A minibinder against a SnoaL-like domain-containing protein

Target sequence: MGRGYVNASAPPPSPRPYDRPMDEHISSDKRLQWLIDRAEIAEWLVRYARCIDRRDWTALQDSYTDDGVMQHGEASVPRAQMPELSAKILAGCASSHHLVGDPSIVIDGDHAVTHSHYIATHISEGTRVKRQGGGWYDCELQRTDRGWRFTRVRSTTAWRTGEPLQLH

Starting binder sequence: MELTEKEIKEYLDEMIELASNGTIISVELYDIVDELINGATKENYDKAFNLLSDEQKAIIDKAYEDVQGIVDHF

Computed backbone of the complex, before any changes:
Amino acid sequence: MGRGYVNASAPPPSPRPYDRPMDEHISSDKRLQWLIDRAEIAEWLVRYARCIDRRDWTALQDSYTDDGVMQHGEASVPRAQMPELSAKILAGCASSHHLVGDPSIVIDGDHAVTHSHYIATHISEGTRVKRQGGGWYDCELQRTDRGWRFTRVRSTTAWRTGEPLQLH
Amino acid sequence: MELTEKEIKEYLDEMIELASNGTIISVELYDIVDELINGATKENYDKAFNLLSDEQKAIIDKAYEDVQGIVDHF
Repeated sequence: MGRGYVNASAPPPSPRPYDRPMDEHISSDKRLQWLIDRAEIAEWLVRYARCIDRRDWTALQDSYTDDGVMQHGEASVPRAQMPELSAKILAGCASSHHLVGDPSIVIDGDHAVTHSHYIATHISEGTRVKRQGGGWYDCELQRTDRGWRFTRVRSTTAWRTGEPLQLH
Repeated sequence: MELTEKEIKEYLDEMIELASNGTIISVELYDIVDELINGATKENYDKAFNLLSDEQKAIIDKAYEDVQGIVDHF
């Protein structure tokens, strides 16, 4: 006589697949791992915005895998170049504020993709002119021995107001 | 020794060709051109730039546009 029968109720009835976005029969361990992974991935997006607004380019760089890339359109910036280029590009920006919405996240084993909205505001140095833009981040992440890290962060602009920053 | 119009033109021709075939990326071309603008006399740079083909100028314009897009990333 096993104690399991007395302590273990039958597993909860599996809901039909059309009532859930996920497979009908996912073990409780897999569901918990999925929630943990989702929470970590979503936190990386929060940290990403914070790194930018604090001009913490070392922390921004550390959010990527060694071969990670930052992208917009056809532009791609390798991880190694991110600190110097980011500082140069934003030299005319006195402050910034990024608001990143709750992401859509798809996790497949050790790989994840996200889609999130953003709004970013910049205040120019000296003139204090405000510019604002909104769009999307489409990210890829990989689970590493140090946790999740971005392999790619691609931005897409949906709208912008104000003059672009000048690069010189 | 100050770079001449000819030297600037020859360097731009080479760097633009590398960008057009994917050997360097838009950000790298942007940095090269920005250093030339800041390191050469404006007169010599402007003369060399005006000798570029429309296709070459468009590649430089694209590099600047791509870097402006990266600014929007931030």

The site was a largely hydrophobic pocket between the target's helices and strands, with Leu85, Lys88, Ile89 and Leu167 around its edge and Arg131 and Arg160 nearby. The 74-residue binder inserted its terminal Asp72, His73 and Phe74 there, while its second and fourth helices rested on the rim. All structures and changes in binding described here were computed, and none was confirmed by measurement.

Once p.Gln68Ile + p.Ile70Glu was made, the binder was predicted to grip the target far more loosely than the starting design did. No reliable pose emerged. Binder Gln68 had only grazed the target, but Ile70 had rested against target Ala75, Val77 and Ile89. A carboxylate among those nonpolar side chains was the likelier liability.

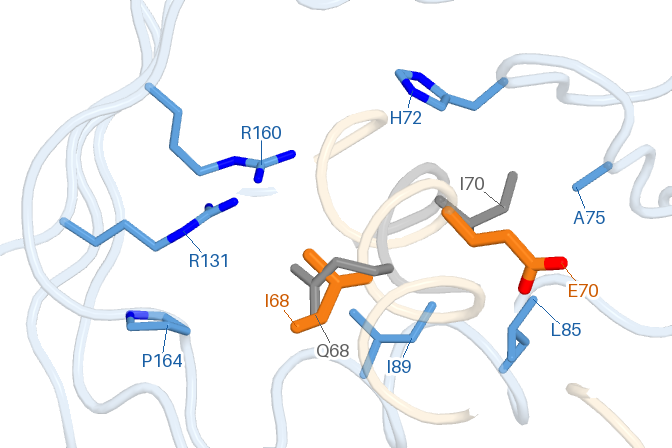
Substitutions p.Gln68Ile + p.Ile70Glu near target Ala75, Ile89 and Arg160, with old side chains gray, new ones orange and target residues blue. Here and below, any dashes link polar atoms that lie close in one sampled model; the text counts only contacts that most of the models share.

Under p.Tyr30Phe + p.Asp72Phe, predicted binding was better, and the pair was carried forward. Binder residue 30 moved from target Leu167 to Leu165. Residue 72 gave up salt bridges to target Arg131 and Arg160, but its new ring lay against both and against Tyr118 and Ala120. Broader packing may have offset the lost charge pairing, although neither substitution was tested alone.

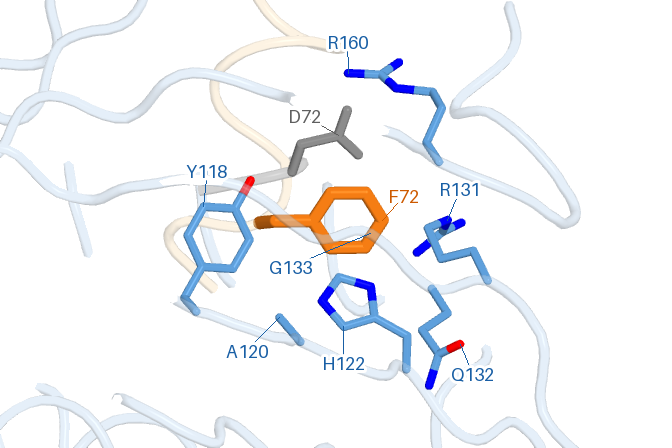
Substitution p.Asp72Phe beside target Tyr118, Ala120, Arg131 and Arg160.

With p.Phe72Asp + p.His73Phe, the modelled binder held the target more loosely than the running best. Binder Asp72 recovered its salt bridges. Phe73 still lay against target Met70 and Val153, but lacked the histidine's hydrogen bonds to target Ser155 and the Gln71 backbone. That suggested a subpocket needing a polar ring.

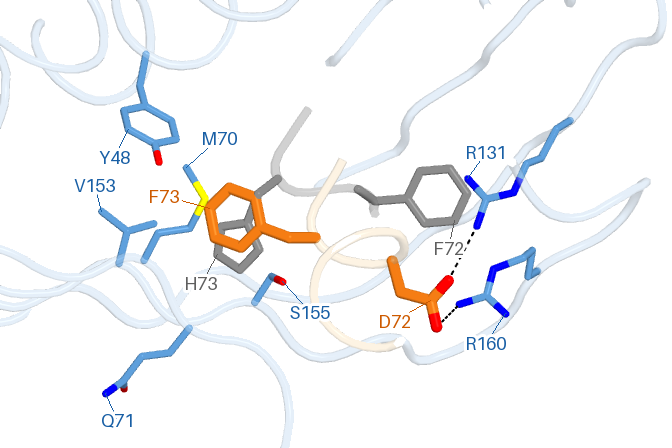
Substitutions p.Phe72Asp + p.His73Phe among target Met70, Gln71, Arg131, Ser155 and Arg160.

Computed binding by the p.Asp66Tyr + p.Gln68Tyr variant far surpassed that of the running best, which it replaced. Binder Tyr66 stayed on target Ala75, while Tyr68 settled on target Leu167, abandoning the glutamine's contacts with Arg160, Pro164 and Leu165. The pose shifted, so that binder Thr23 formed hydrogen bonds to the backbone of target Glu74 and Ser76, and binder Ile24 met target Pro78. The gain may have owed as much to this new seating as to either ring.

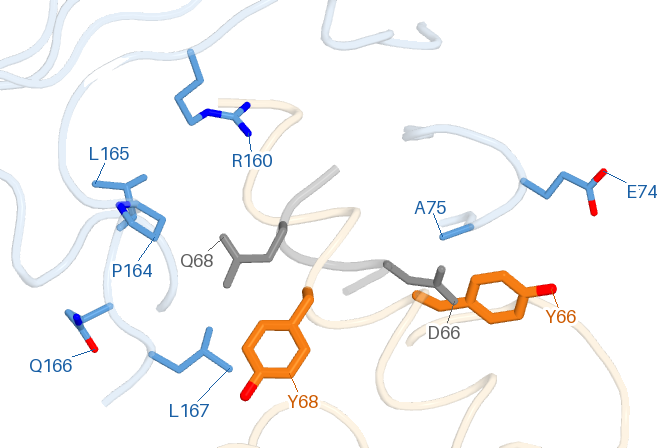
Substitutions p.Asp66Tyr + p.Gln68Tyr near target Glu74, Ala75, Leu165 and Leu167.

Following p.Val27Glu + p.His73Phe, predicted binding was greatly reduced. Binder Val27 had nestled against target Glu84, Leu85 and Lys88; glutamate lost the leucine and brought a like charge close to Glu84. Phe73 forfeited the hydrogen bonds to target Tyr48, Ser155 and the Gln71 backbone. Both repulsion and unsatisfied polar groups could have contributed.

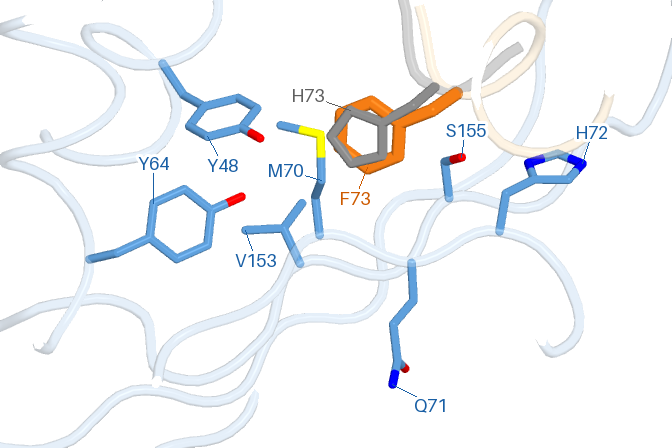
Substitution p.His73Phe among target Tyr48, Met70, Gln71 and Ser155.

Once p.Ile25Pro + p.His73Tyr was introduced, the expected grip was much looser than that of the running best. Binder Ile25 had touched target Ala75 and paired backbone to backbone with target Ser76. Proline, which has no amide hydrogen, made no lasting contact, and binder Thr23 and Ile24 also detached as the pose moved. Tyr73 kept a hydrogen bond to target Tyr48 but none to Ser155 or Gln71, so it only partly replaced histidine.

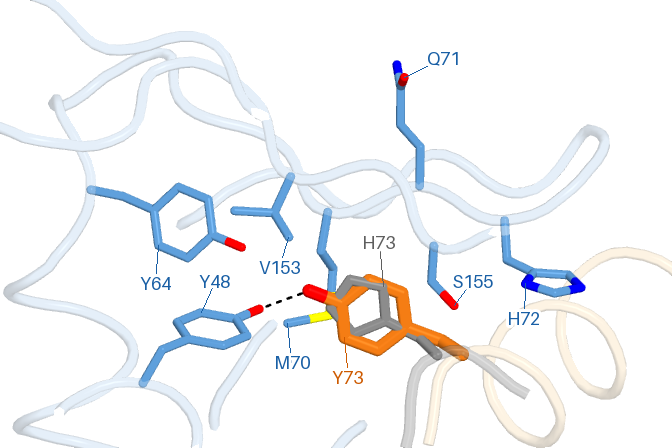
Substitution p.His73Tyr among target Tyr48, Gln71, His72 and Ser155.

Under p.Val27Arg + p.Tyr66Ile, computed binding was far worse, and the binder could not be placed with confidence. A long cationic side chain may have fitted poorly where binder Val27 had lain against target Leu85 and Lys88, even with Glu84 nearby. Isoleucine also removed the ring covering target Ala75, and the two effects could not be separated.

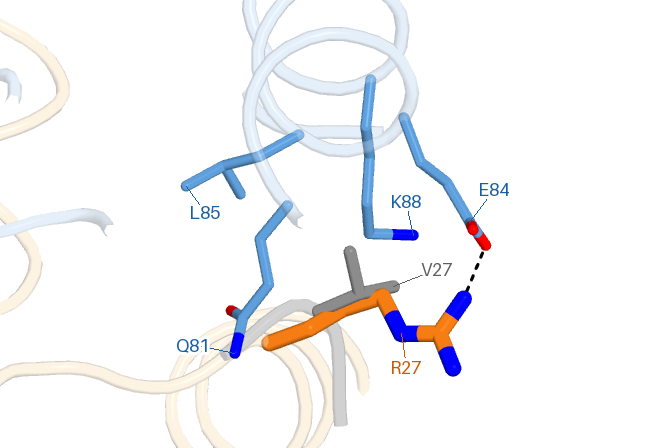
Substitution p.Val27Arg beside target Gln81, Glu84, Leu85 and Lys88.

With p.Ile25Pro + p.Phe72Arg, the binder was predicted to bind much more loosely. No dependable complex was obtained. Binder Phe72 had by then been leaning on target His72 and Arg160, where another arginine would probably have been repelled. Proline again threatened the backbone pairing with target Ser76.

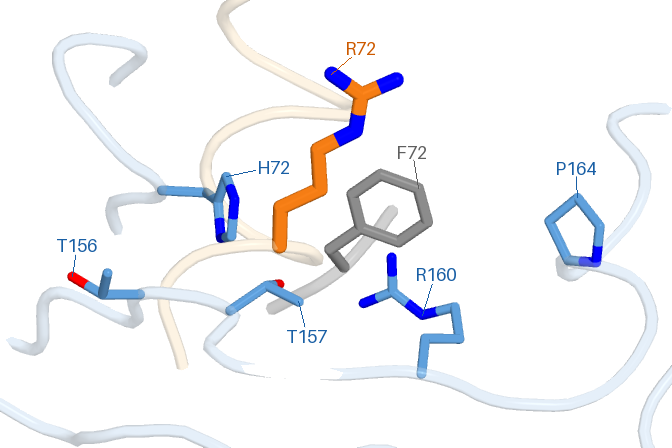
Substitution p.Phe72Arg, laid onto the earlier pose, near target His72, Thr157 and Arg160.

Modelled binding by the p.Asn38His + p.Phe74Asp variant trailed far behind that of the running best. Binder Asn38 had merely brushed target His168, so its replacement had little to lose. Binder Phe74, however, had filled a cavity lined by target Ile52, Trp57, Met70, Ile89 and Leu90, with its backbone hydrogen-bonded to His98 and His122. Aspartate kept none of this, presumably because a small charged group could not replace a buried ring.

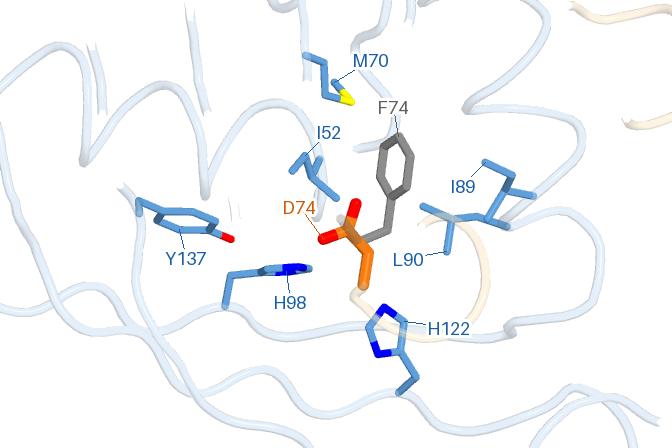
Substitution p.Phe74Asp among target Ile52, Met70, Leu90, His98 and His122.

Following p.Asp31Phe + p.Phe72Tyr, predicted binding was sharply reduced, with no trustworthy pose. Binder Asp31 had formed a salt bridge with target Lys88, which phenylalanine could not supply. Tyr72 added only a hydroxyl to the ring beside target His72 and Arg160. The lost ion pair was a plausible cause, but the hydroxyl could not be excluded.

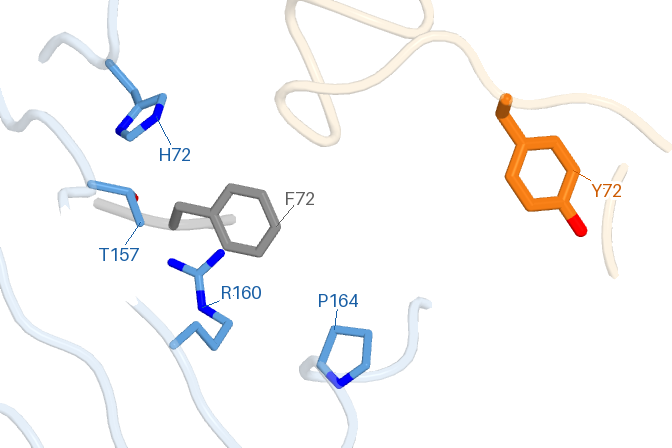
Substitution p.Phe72Tyr, laid onto the earlier pose, near target His72, Thr157 and Arg160.

Once p.His73Phe + p.Phe74Asn was made, the computed grip was far looser than that of the running best. The pose changed, and binder Phe73 left the histidine's subpocket for target His72, Tyr118, Thr157 and Arg160. Of the former cavity lining, Asn74 touched only target Met70, though it kept a backbone bond to His98. A neutral polar group thus seemed unable to fill the cavity either.

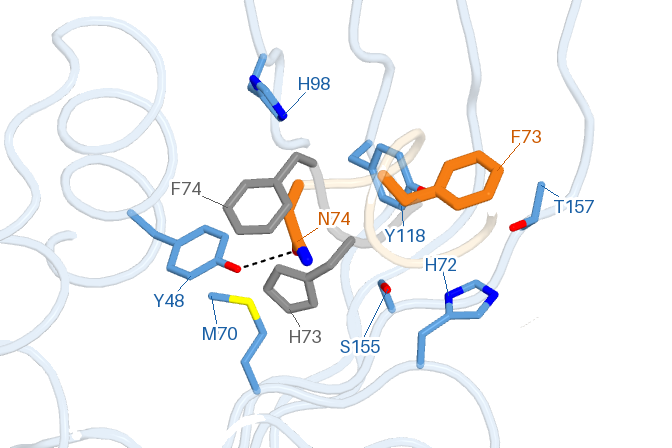
Substitutions p.His73Phe + p.Phe74Asn among target Met70, His72, His98 and Tyr118.

Under p.Ile25Val + p.Phe30Tyr, expected binding was much worse, and no convincing pose was found. Valine shortened the side chain that had met target Ala75. Binder Phe30 had been seated among target Leu85, Lys88, Ile89 and Leu167, where a hydroxyl might have been awkward. Yet the starting design had docked with Tyr30, and the contacts did not readily explain so large a loss.

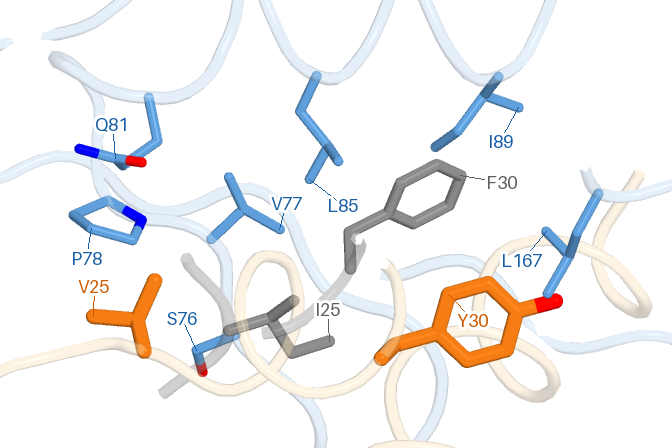
Substitutions p.Ile25Val + p.Phe30Tyr, laid onto the earlier pose, near target Ser76, Leu85, Ile89 and Leu167.

With p.Val71Leu + p.His73Thr, the modelled binder held the target far more loosely. Binder Leu71 stayed on target Ile89 and exchanged Leu165 for Leu167. Thr73 retained a hydrogen bond to target Ser155 but no longer reached Tyr48, Gln71 or Val153, and binder Phe74 lost target Trp57. Polarity without the histidine's reach was apparently insufficient.

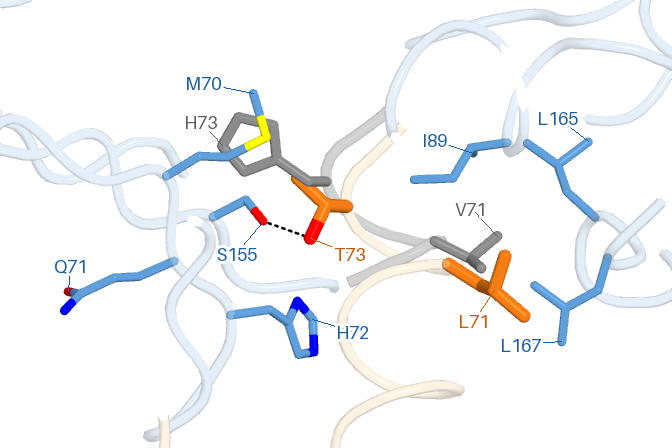
Substitutions p.Val71Leu + p.His73Thr near target Met70, Ile89, Ser155 and Leu167.

Predicted binding by the p.Val27Gln + p.Phe72His variant fell well short of that of the running best. Binder Gln27 kept a backbone bond to target Gln81 but lost the valine's packing on Leu85 and Lys88. The new histidine preserved the phenylalanine's contacts and added a hydrogen bond to target Arg160. The lost packing at position 27 therefore offered the more apparent explanation.

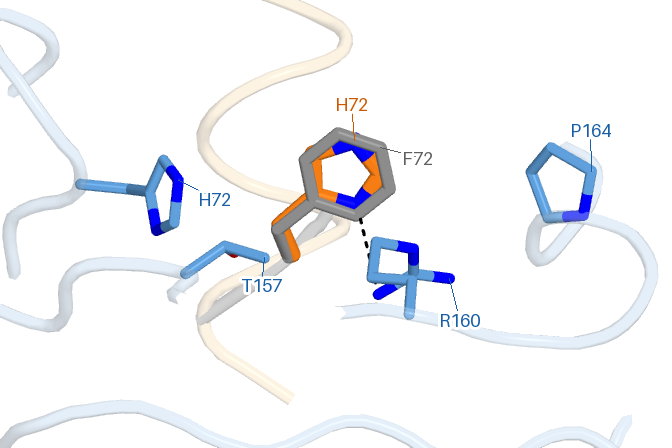
Substitution p.Phe72His near target His72, Thr157 and Arg160.

Following p.Ile25Val + p.Tyr66Asn, computed binding was greatly reduced. Binder Val25 made no persistent contact, and Asn66 only skimmed the target from His72 to Ala75. The pose shifted, and binder Thr23 and Ile24 came away from target Glu74, Ser76 and Pro78. Larger side chains at one or both positions may have been needed to hold the binder's loop there.

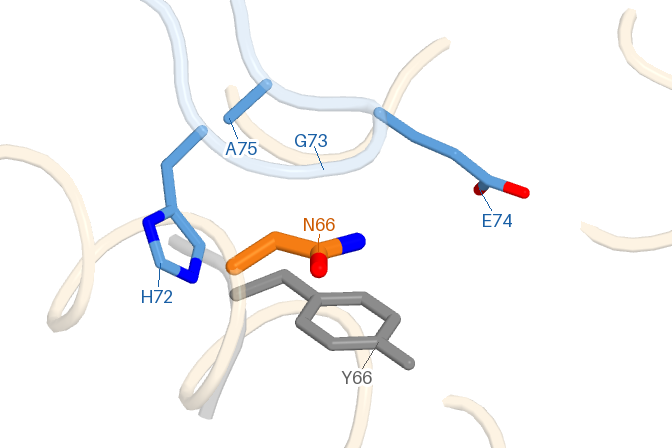
Substitution p.Tyr66Asn near target His72, Glu74 and Ala75, with the old binder laid onto the new pose.

Once p.Ser26Thr + p.Phe72Asp was made, the binder was predicted to grip more tightly than the running best, and both substitutions were kept. Binder Thr26 packed against target Gln81, which serine had hardly reached. Asp72 regained salt bridges to target Arg131 and Arg160 and a hydrogen bond to Thr157. Phe72 had lost much of its early packing, which may have made the exchange worthwhile. Unlike in the earlier return to aspartate, binder His73 was also retained, although Thr26 could have supplied the gain.

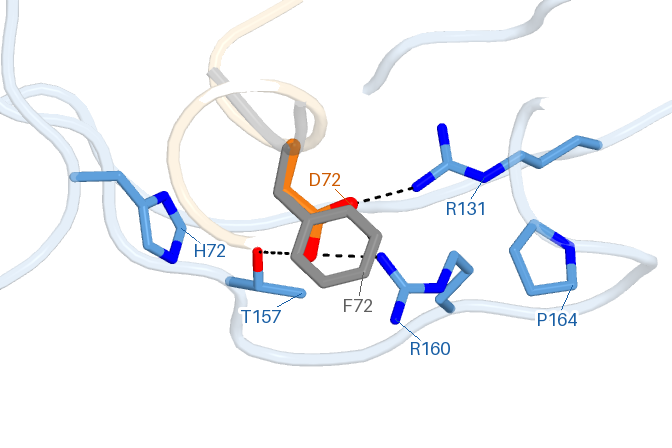
Substitution p.Phe72Asp beside target Arg131, Thr157 and Arg160.

Under p.Phe30His + p.Asn38Leu, predicted binding was far worse, and no secure pose remained. Binder Asn38 had only grazed the target's terminal residues, whereas Phe30 had been enclosed by target Leu85, Lys88, Ile89 and Leu167. A smaller, more polar ring on that hydrophobic patch was the more probable cause.

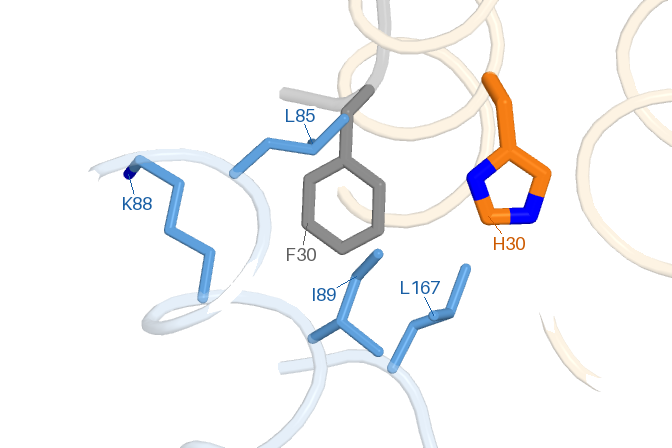
Substitution p.Phe30His, laid onto the earlier pose, among target Leu85, Lys88, Ile89 and Leu167.

The best design overall carried p.Ser26Thr + p.Tyr30Phe + p.Asp66Tyr + p.Gln68Tyr, with position 72 back at its original aspartate. Its interface was modelled with confidence, and it was predicted to bind far better than the starting design.

Final binder sequence: MELTEKEIKEYLDEMIELASNGTIITVELFDIVDELINGATKENYDKAFNLLSDEQKAIIDKAYEYVYGIVDHF

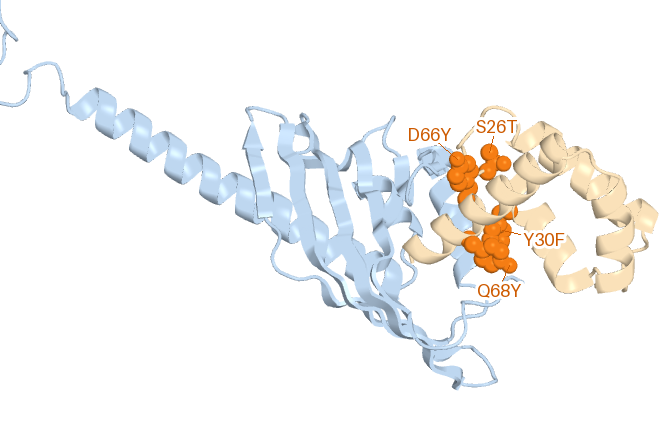
The whole final complex, with the target pale blue, the binder pale orange and side chains that differ from the start as orange spheres.

Because substitutions came in pairs, each preference remained an inference. In the pocket, the predictions favored binder Phe74 for the hydrophobic cavity and His73 for hydrogen bonding to target Tyr48, Ser155 and the Gln71 backbone. Position 72 could use aspartate, paired with target Arg131 and Arg160, or phenylalanine, depending on context. On the rim they favored nonpolar Val27, Phe30 and Ile70 against the target surface from Ala75 to Ile89, and acidic Asp31 opposite target Lys88. They also favored aromatic Tyr66 and Tyr68 over target Ala75 and Leu167, and a binder loop from Thr23 to Thr26 lying along the target strand at Ser76.

The predictions disfavored variants that replaced binder His73, put polar or charged groups at positions 27, 30, 70 or 74, placed arginine at 72, removed the charge at 31, shrank Tyr66, or exchanged Ile25 for proline or valine.